# Mutations in a minibinder against short subunit dehydrogenase

The target is short subunit dehydrogenase.

Target sequence: MAETVGPIEVLQYSPIPQKNFMRPVLETTPADLVGPVEFSIYGPVAAVHQVLPGMRFLGTGTILFVNGGSAVRPAGRVTGTSIAFAGQAAYAQILHDEVAADGVHVAQLIIPGAIEPGHPRKDPEVLAETLWGLHRDRKGFRTFAEDLDA

Starting binder sequence: SDILDVIPNNDQVVVVWDDGSVVEVDDEEEIKRVFEELLAHPRVEVIQIMKNMYLLIFPPKDPKKRNRAVVFPYPRGLEEVERIKREARRRRQ

Predicted starting complex, target first:
Amino acid sequence: MAETVGPIEVLQYSPIPQKNFMRPVLETTPADLVGPVEFSIYGPVAAVHQVLPGMRFLGTGTILFVNGGSAVRPAGRVTGTSIAFAGQAAYAQILHDEVAADGVHVAQLIIPGAIEPGHPRKDPEVLAETLWGLHRDRKGFRTFAEDLDA
Amino acid sequence: SDILDVIPNNDQVVVVWDDGSVVEVDDEEEIKRVFEELLAHPRVEVIQIMKNMYLLIFPPKDPKKRNRAVVFPYPRGLEEVERIKREARRRRQ
């Protein structure tokens, strides 16, 4: 590693889906899964391996996973993303349980639909405060920014 | 100004700054430009964690607070990322 950046207080992992990940289930090939799996399964593991040793050394830290609704309600138009988000959620839950004794908090925020300026729960500044609150309060695992059925 | 938060969600990325300003982008080319702008920020550091996957680290101005990190996809390799950072540093001088 060419530089030392010091311990990380908060890791925020939200894979940004690419348009080429948007495949309906009947059109999804094994090759179509490579991107979603890399960005939403391999990536979280790589990111956590990068930051977790420092957090454990300090006895404090927060890892936030941010996902759209397909993480808990699979969406047929984004098959690879839905599959990979479900796997990421499983990883996040296991990690949450495993590192709590080390003082490291792991949480997941589900943001269904779009971030919407002026929305009471999905306004950008409201979401930023929600994410900070998850880090500050260190309670629970999964939080919904909005009801999936709203 | 410090970066308060970066919130990717689906095909959107929102950057919230500590002066209250908000940048919201929902186009893949604009998302790439946002990554490049964050790279150019003098306090942002970068680590490649996988091919096309980067950890952006932004320490607050307040030395009592610790670094925050956000993961970003970017289609160019580390040499291009480092070039962007070097050019941003040169332009500030």

All complexes described here are computed models, and the binding outcomes drawn from them are predictions rather than measurements.

## N10F and I47H

The first candidate mutates binder N10, which hydrogen-bonds to the backbone of target G113, and binder I47, which rests against target V5 and Q50. The pair is predicted to be harmless but no help, so the starting sequence remains the working design. F10 trades the hydrogen bond for contact with target G68, and H47 retains only target V5. The new aromatic contact may offset the losses.

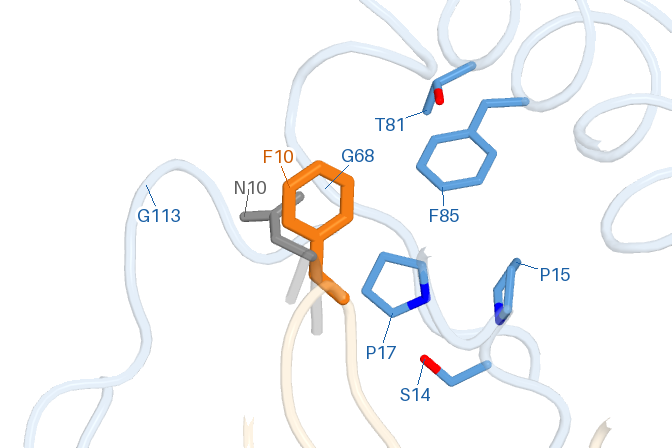
N10F, with the old side chain in gray, the new one in orange and target residues, including G68 and G113, in blue. These views use one predicted model apiece and draw its polar contacts as dashes; the description keeps to bonds found in a majority of the models.

## E24F and I47K

Binder E24, on strand 3, only grazes target I115 and P117, while I47, on strand 4, meets target V5 and Q50. Mutating both gives a better predicted binder, which becomes the working design. F24 lies against target I115, P117 and P124, a nonpolar patch that plausibly suits a ring more than a carboxylate. K47 keeps both neighbors and hydrogen-bonds to the backbone of target E3. Either mutation, or both, could be responsible.

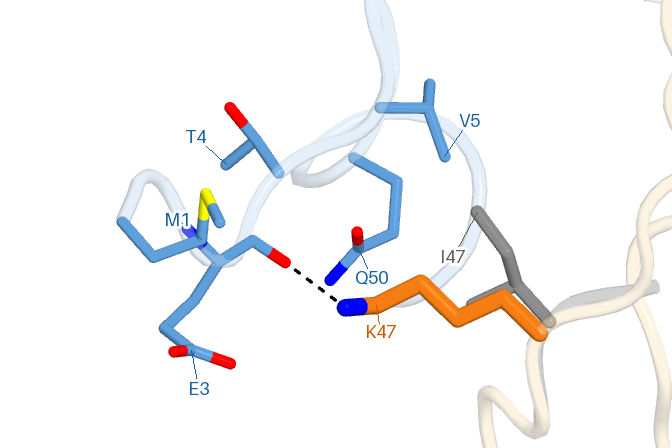
I47K beside target E3, V5 and Q50.

## V70G

This mutation removes a side chain on binder strand 6 that only brushes target Q12. The calculation neither favors nor disfavors it, and V70 stays. The binder shifts, leaving G70 in faint contact with target L11 and Q12. The valine side chain appears to contribute little here.

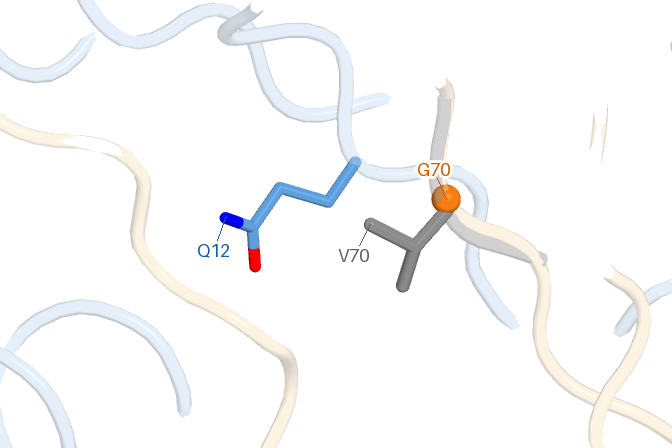
V70G next to target Q12.

## L55Q, I57G and N67Y

On binder strand 5, L55 touches target V5 and I57 touches target V5 and I8; loop residue N67 pairs its backbone with target E9. The triple mutant is less likely to bind, by the model, and is dropped. In a shifted pose, Y67 lies along target V5 through I8, but Q55 makes only marginal contacts and G57 no lasting ones. Losing two hydrophobic side chains probably outweighs the tyrosine's additions, and glycine may also loosen the strand.

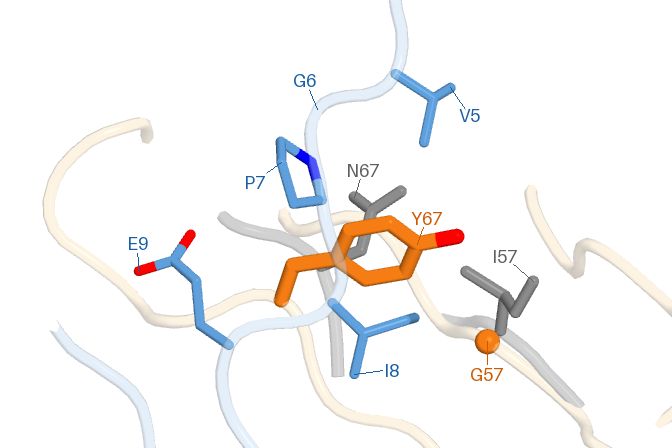
N67Y and I57G along target V5 through E9.

## N9M, Q12V and I57L

Binder N9 sits loosely near target I111 and I115, binder Q12 contacts target I115 and bonds to its backbone, and binder I57 meets target V5 and I8. The candidate is equivalent by the score and is not adopted. M9 reaches target I115 and L127, V12 keeps the contact without the hydrogen bond, and L57 loses target I8. These gains and losses may cancel.

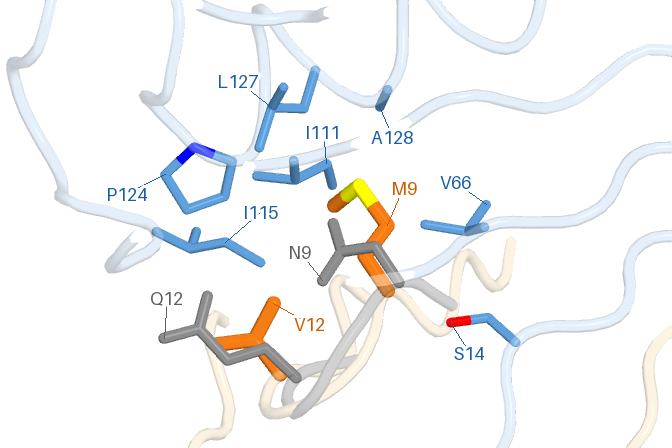
N9M and Q12V near target I111, I115 and L127.

## E28N, I49Q and R66H

Binder E28 hydrogen-bonds to the backbone of target K19, and I49 covers target A46 and A47 on a helix. Binder R66 touches target P7, E9 and L58 and bonds to the backbone of target I8. Replacing all three is predicted to be harmful, so the working design stands. The binder moves, N28 loses its bond, Q49 leaves the alanines to bond with target Q50, and H66 holds only target E9. The shorter residues at 28 and 66 probably lack reach, and an amide seems ill suited to the alanine surface.

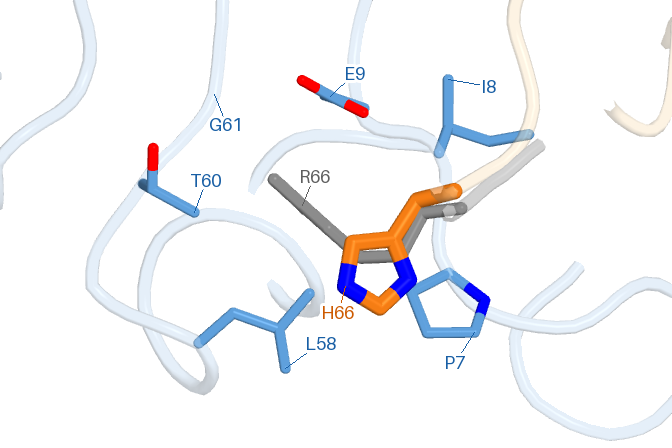
R66H with target P7, I8, E9 and L58.

## N9H and V22I

Binder N9 has only glancing contacts, including target I111 and I115, and binder V22 leans on target E125. This pair of mutations is disfavored by the calculation and set aside. In the altered pose, H9 has no stable partner, I22 meets target L127, and binder E28 loses its bond to target K19. The cost may come from the repositioning more than from either side chain.

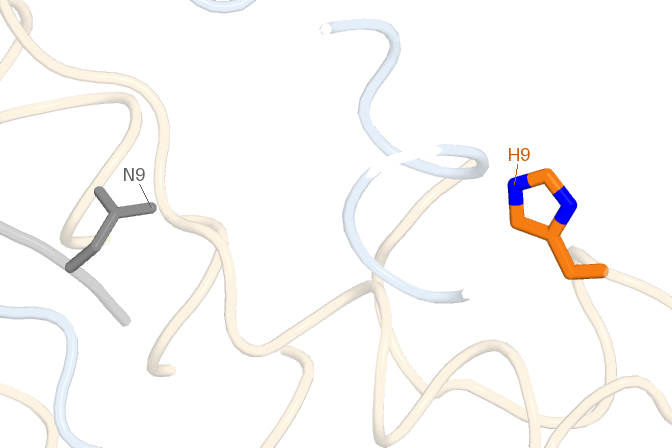
N9H, with the old binder superposed on the new pose and no target residue near enough to draw.

## N9F and F24V

This candidate enlarges the loosely engaged binder N9 and shrinks F24, which covers target I115, P117 and P124. By the model it is about as likely to bind as the working design, which is retained. F9 settles against target V66, N67, G68, I111 and I115, whereas V24 scarcely reaches the prolines. Aromatic contact gained at one site may compensate for that lost at the other.

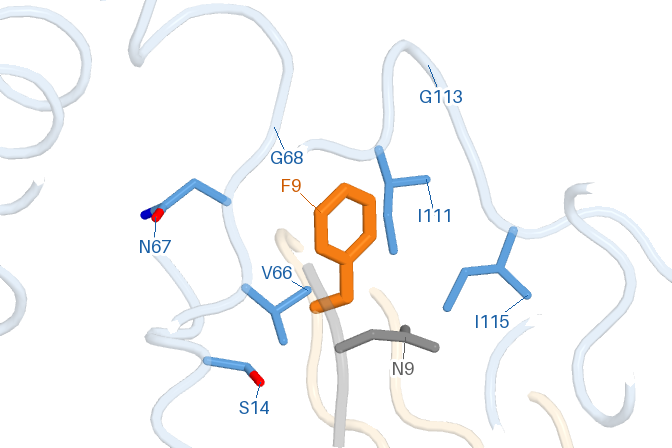
N9F among target V66, N67, G68, I111 and I115.

## F24Y, N67F and V71M

Binder F24 occupies the patch around target I115. Binder N67 and V71 pair their backbones with target E9 and Q12, respectively, and V71 also touches target Y13. The mutations are predicted to be neutral together and are not kept. The pose changes and Y24 holds only target I115, but both backbone pairings survive, presumably because they depend little on the side chains.

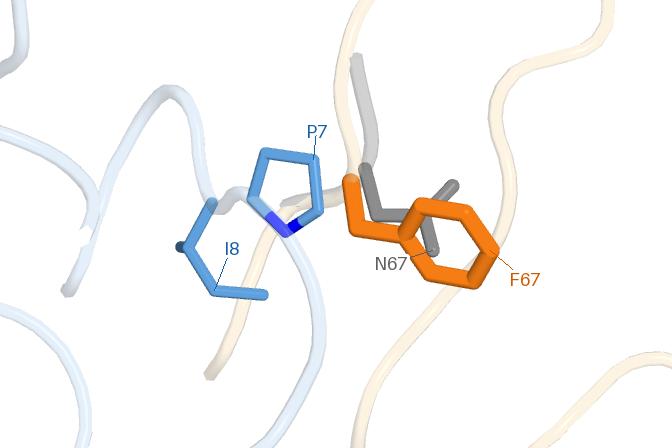
N67F beside target P7 and I8.

## R68W

Binder R68, on strand 6, forms a salt bridge with target E9 and touches target W132. Tryptophan here makes neither a better nor a poorer predicted binder, so arginine stays. With the binder repositioned, W68 contacts target V10 and W132. Nonpolar contact seems able to stand in for the charge pair.

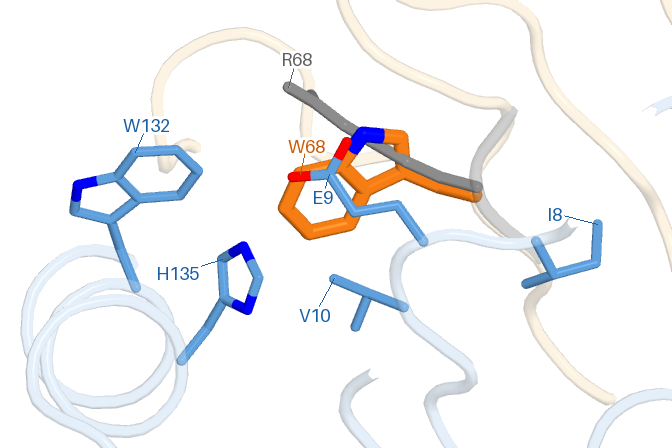
R68W near target E9, V10 and W132.

## N9H, V22I and P73N

The mutations at binder N9, loosely near target I111, and V22, against target E125, return alongside one at P73, which touches target F39. This candidate is superior by the score and becomes the working design.

N73 contacts target P15, I16 and F39 and hydrogen-bonds to the backbone of target I16, which a proline side chain cannot do. H9 now bonds to the backbone of target I111 and G113 and rests against target I111 and I115, while I22 stays on target E125. Since N9H and V22I were disfavored without it, P73N makes the difference in this background, perhaps by anchoring a pose in which the histidine finds partners.

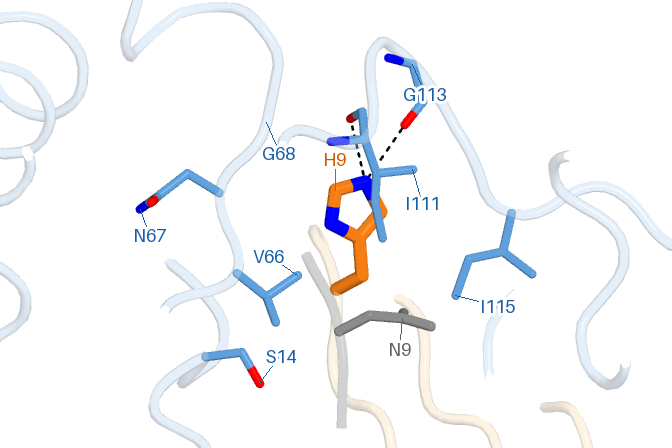
N9H with target I111, G113 and I115.

## H9V, N10A and K65G

Binder H9 bonds to the backbone of target I111 and G113, N10 also bonds to target G113, and K65 touches target E9. The candidate is a poorer predicted binder and is discarded. V9 makes nonpolar contacts with target V66, I111 and I115, but the hydrogen bonds from positions 9 and 10 vanish. G65 hardly reaches target E9, and binder R66 loses its salt bridge there. The missing polar interactions are a likely cause.

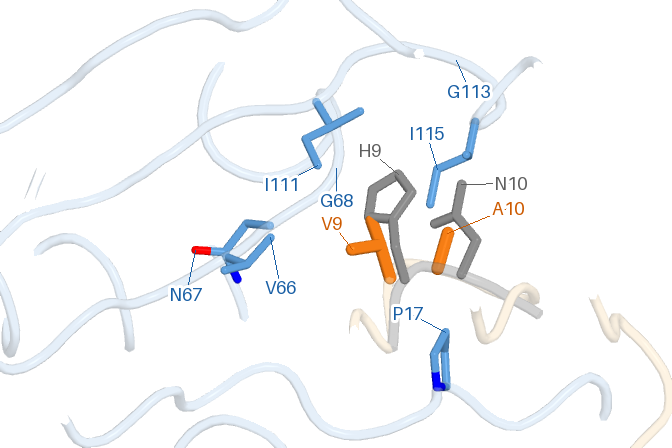
H9V and N10A near target V66, I111, G113 and I115.

## K47Y, I49Y and L55V

Binder K47 bonds to the backbone of target E3 and contacts target V5 and Q50, while I49 and L55 now touch target A47 and Q50, respectively. The calculation disfavors this combination, and it is not carried forward. Y49 bonds to target Y13 and spreads over target G43, A46 and A47, but Y47 and V55 both leave target Q50 and meet target M1. Those departures and the lost lysine bond may cost more than Y49 supplies.

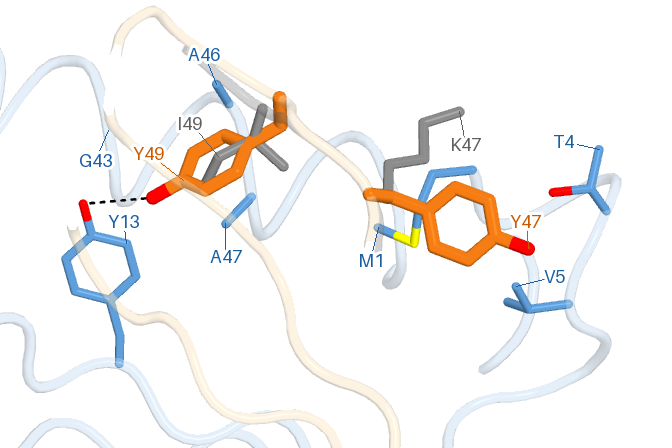
K47Y and I49Y with target M1, V5, Y13 and A47.

## D5Q

Binder D5, on strand 1, only skims target A128. The mutation is predicted to be helpful and joins the working design. Q5 hydrogen-bonds to the backbone of target A128 and lies against both that residue and target W132. A longer, neutral side chain that can donate a hydrogen bond probably fits this largely nonpolar site better than aspartate.

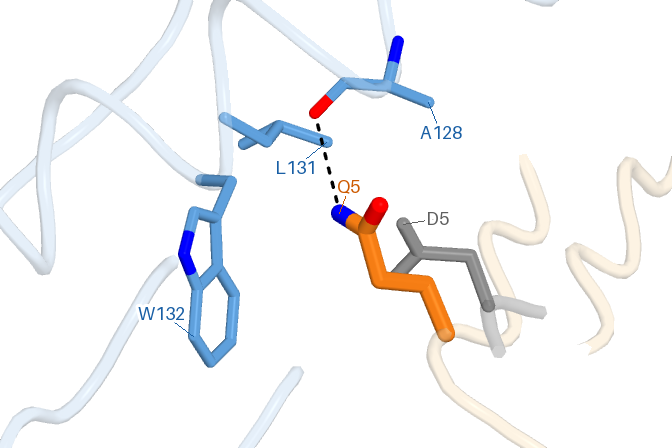
D5Q beside target A128, L131 and W132.

## P8L and D11G

Binder P8 touches target S14 and I16 and bonds to the serine through its backbone; loop residue D11 lies at the fringe of target I16. The pair is predicted to be harmless, without benefit, and is not adopted. L8 preserves the backbone bond and the isoleucine contact, and G11 remains peripheral, which may explain the lack of effect.

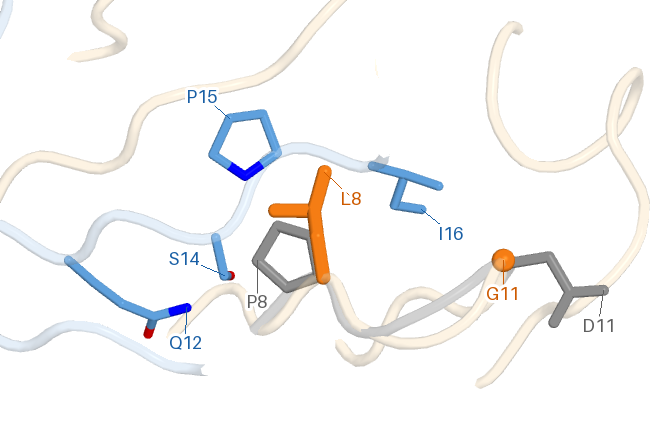
P8L and D11G near target S14 and I16.

## P8L, D11G and V16I

The same two mutations near target S14 and I16 are combined with one at binder V16, which lightly touches target A128 from strand 2. The candidate is more likely to bind, by the model, and all three are carried forward. L8 and G11 behave as before, while binder I16 meets target E125. Binder Q5 and V6 now bond to target Q12, and I7 reaches target L127, although Q5 gives up its earlier bond and target W132. V16I is the deciding addition in this background, possibly because its extra bulk adjusts how neighboring strand 1 sits.

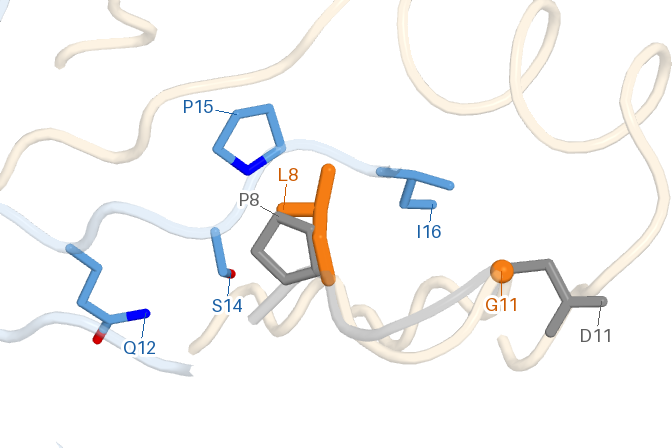
P8L and D11G alongside target Q12, S14, P15 and I16.

## Q12R, K47Y and K65N

Binder Q12 contacts target A114 and I115 and bonds to the latter's backbone. Binder K47 now forms a salt bridge with target E3 and touches target Q50, and K65 meets target E9. The triple mutant is far inferior by the score and is rejected. R12 keeps only target A114, Y47 turns to target M1 and V5, and N65 nearly loses target E9. Removing a hydrogen bond and a salt bridge together may explain the large drop.

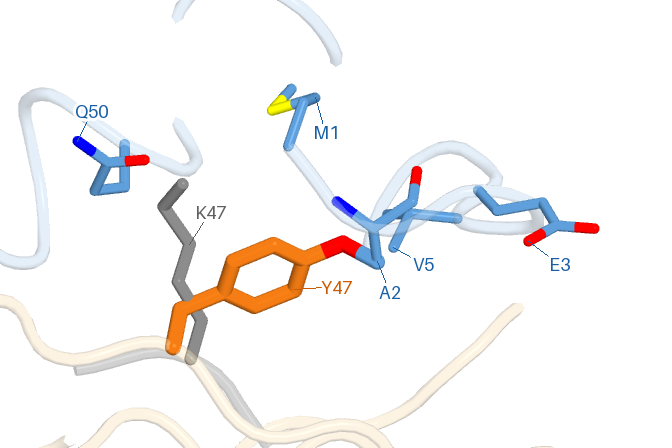
K47Y among target M1, E3, V5 and Q50.

## The final design and the target's preferences

The best design carries D5Q, P8L, N9H, D11G, V16I, V22I, E24F, I47K and P73N. It is a far better predicted binder than the starting sequence, and its interface is modeled with confidence.

Final binder sequence: SDILQVILHNGQVVVIWDDGSIVFVDDEEEIKRVFEELLAHPRVEVKQIMKNMYLLIFPPKDPKKRNRAVVFNYPRGLEEVERIKREARRRRQ

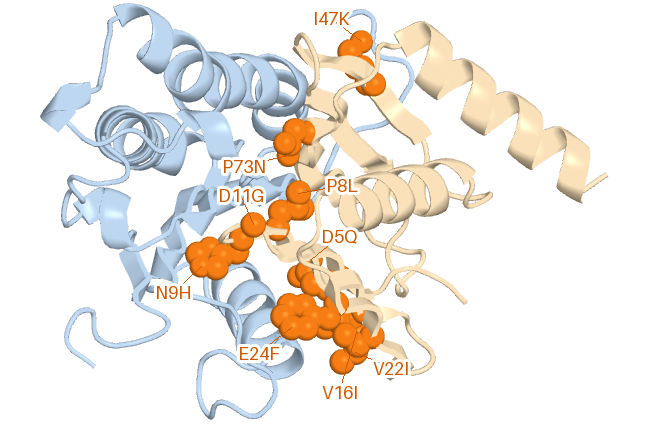
The final complex, with the target in pale blue, the binder in pale orange and mutated side chains as orange spheres.

The predictions favor a binder whose backbone pairs with target E9, V10 and Q12 through positions 67, 69 and 71, and bonds to target Q12 and S14 through positions 6 and 8. Around this framework they favor polar side chains that reach the target backbone: histidine at 9 together with asparagine at 73, glutamine at 12 and arginine at 66. Glutamine is preferred to aspartate at 5, and lysine at 47 complements target E3.

Nonpolar side chains complete the modeled interface, with binder F24 on target I115 and P117, I49 on target A47, I57 on target V5 and I8, and M50 and M53 along the helix bearing target F39 and Y42. Isoleucine is preferred to valine at binder position 16, while positions 68 and 70 tolerate the substitutions tried.

The calculation disfavors combinations that put tyrosine at 47, strip hydrophobic side chains from 55 and 57, shorten 65 or 66, or remove the hydrogen bonds at 9 and 10 together. Each of these cautions rests on grouped mutations, so the individual costs remain uncertain.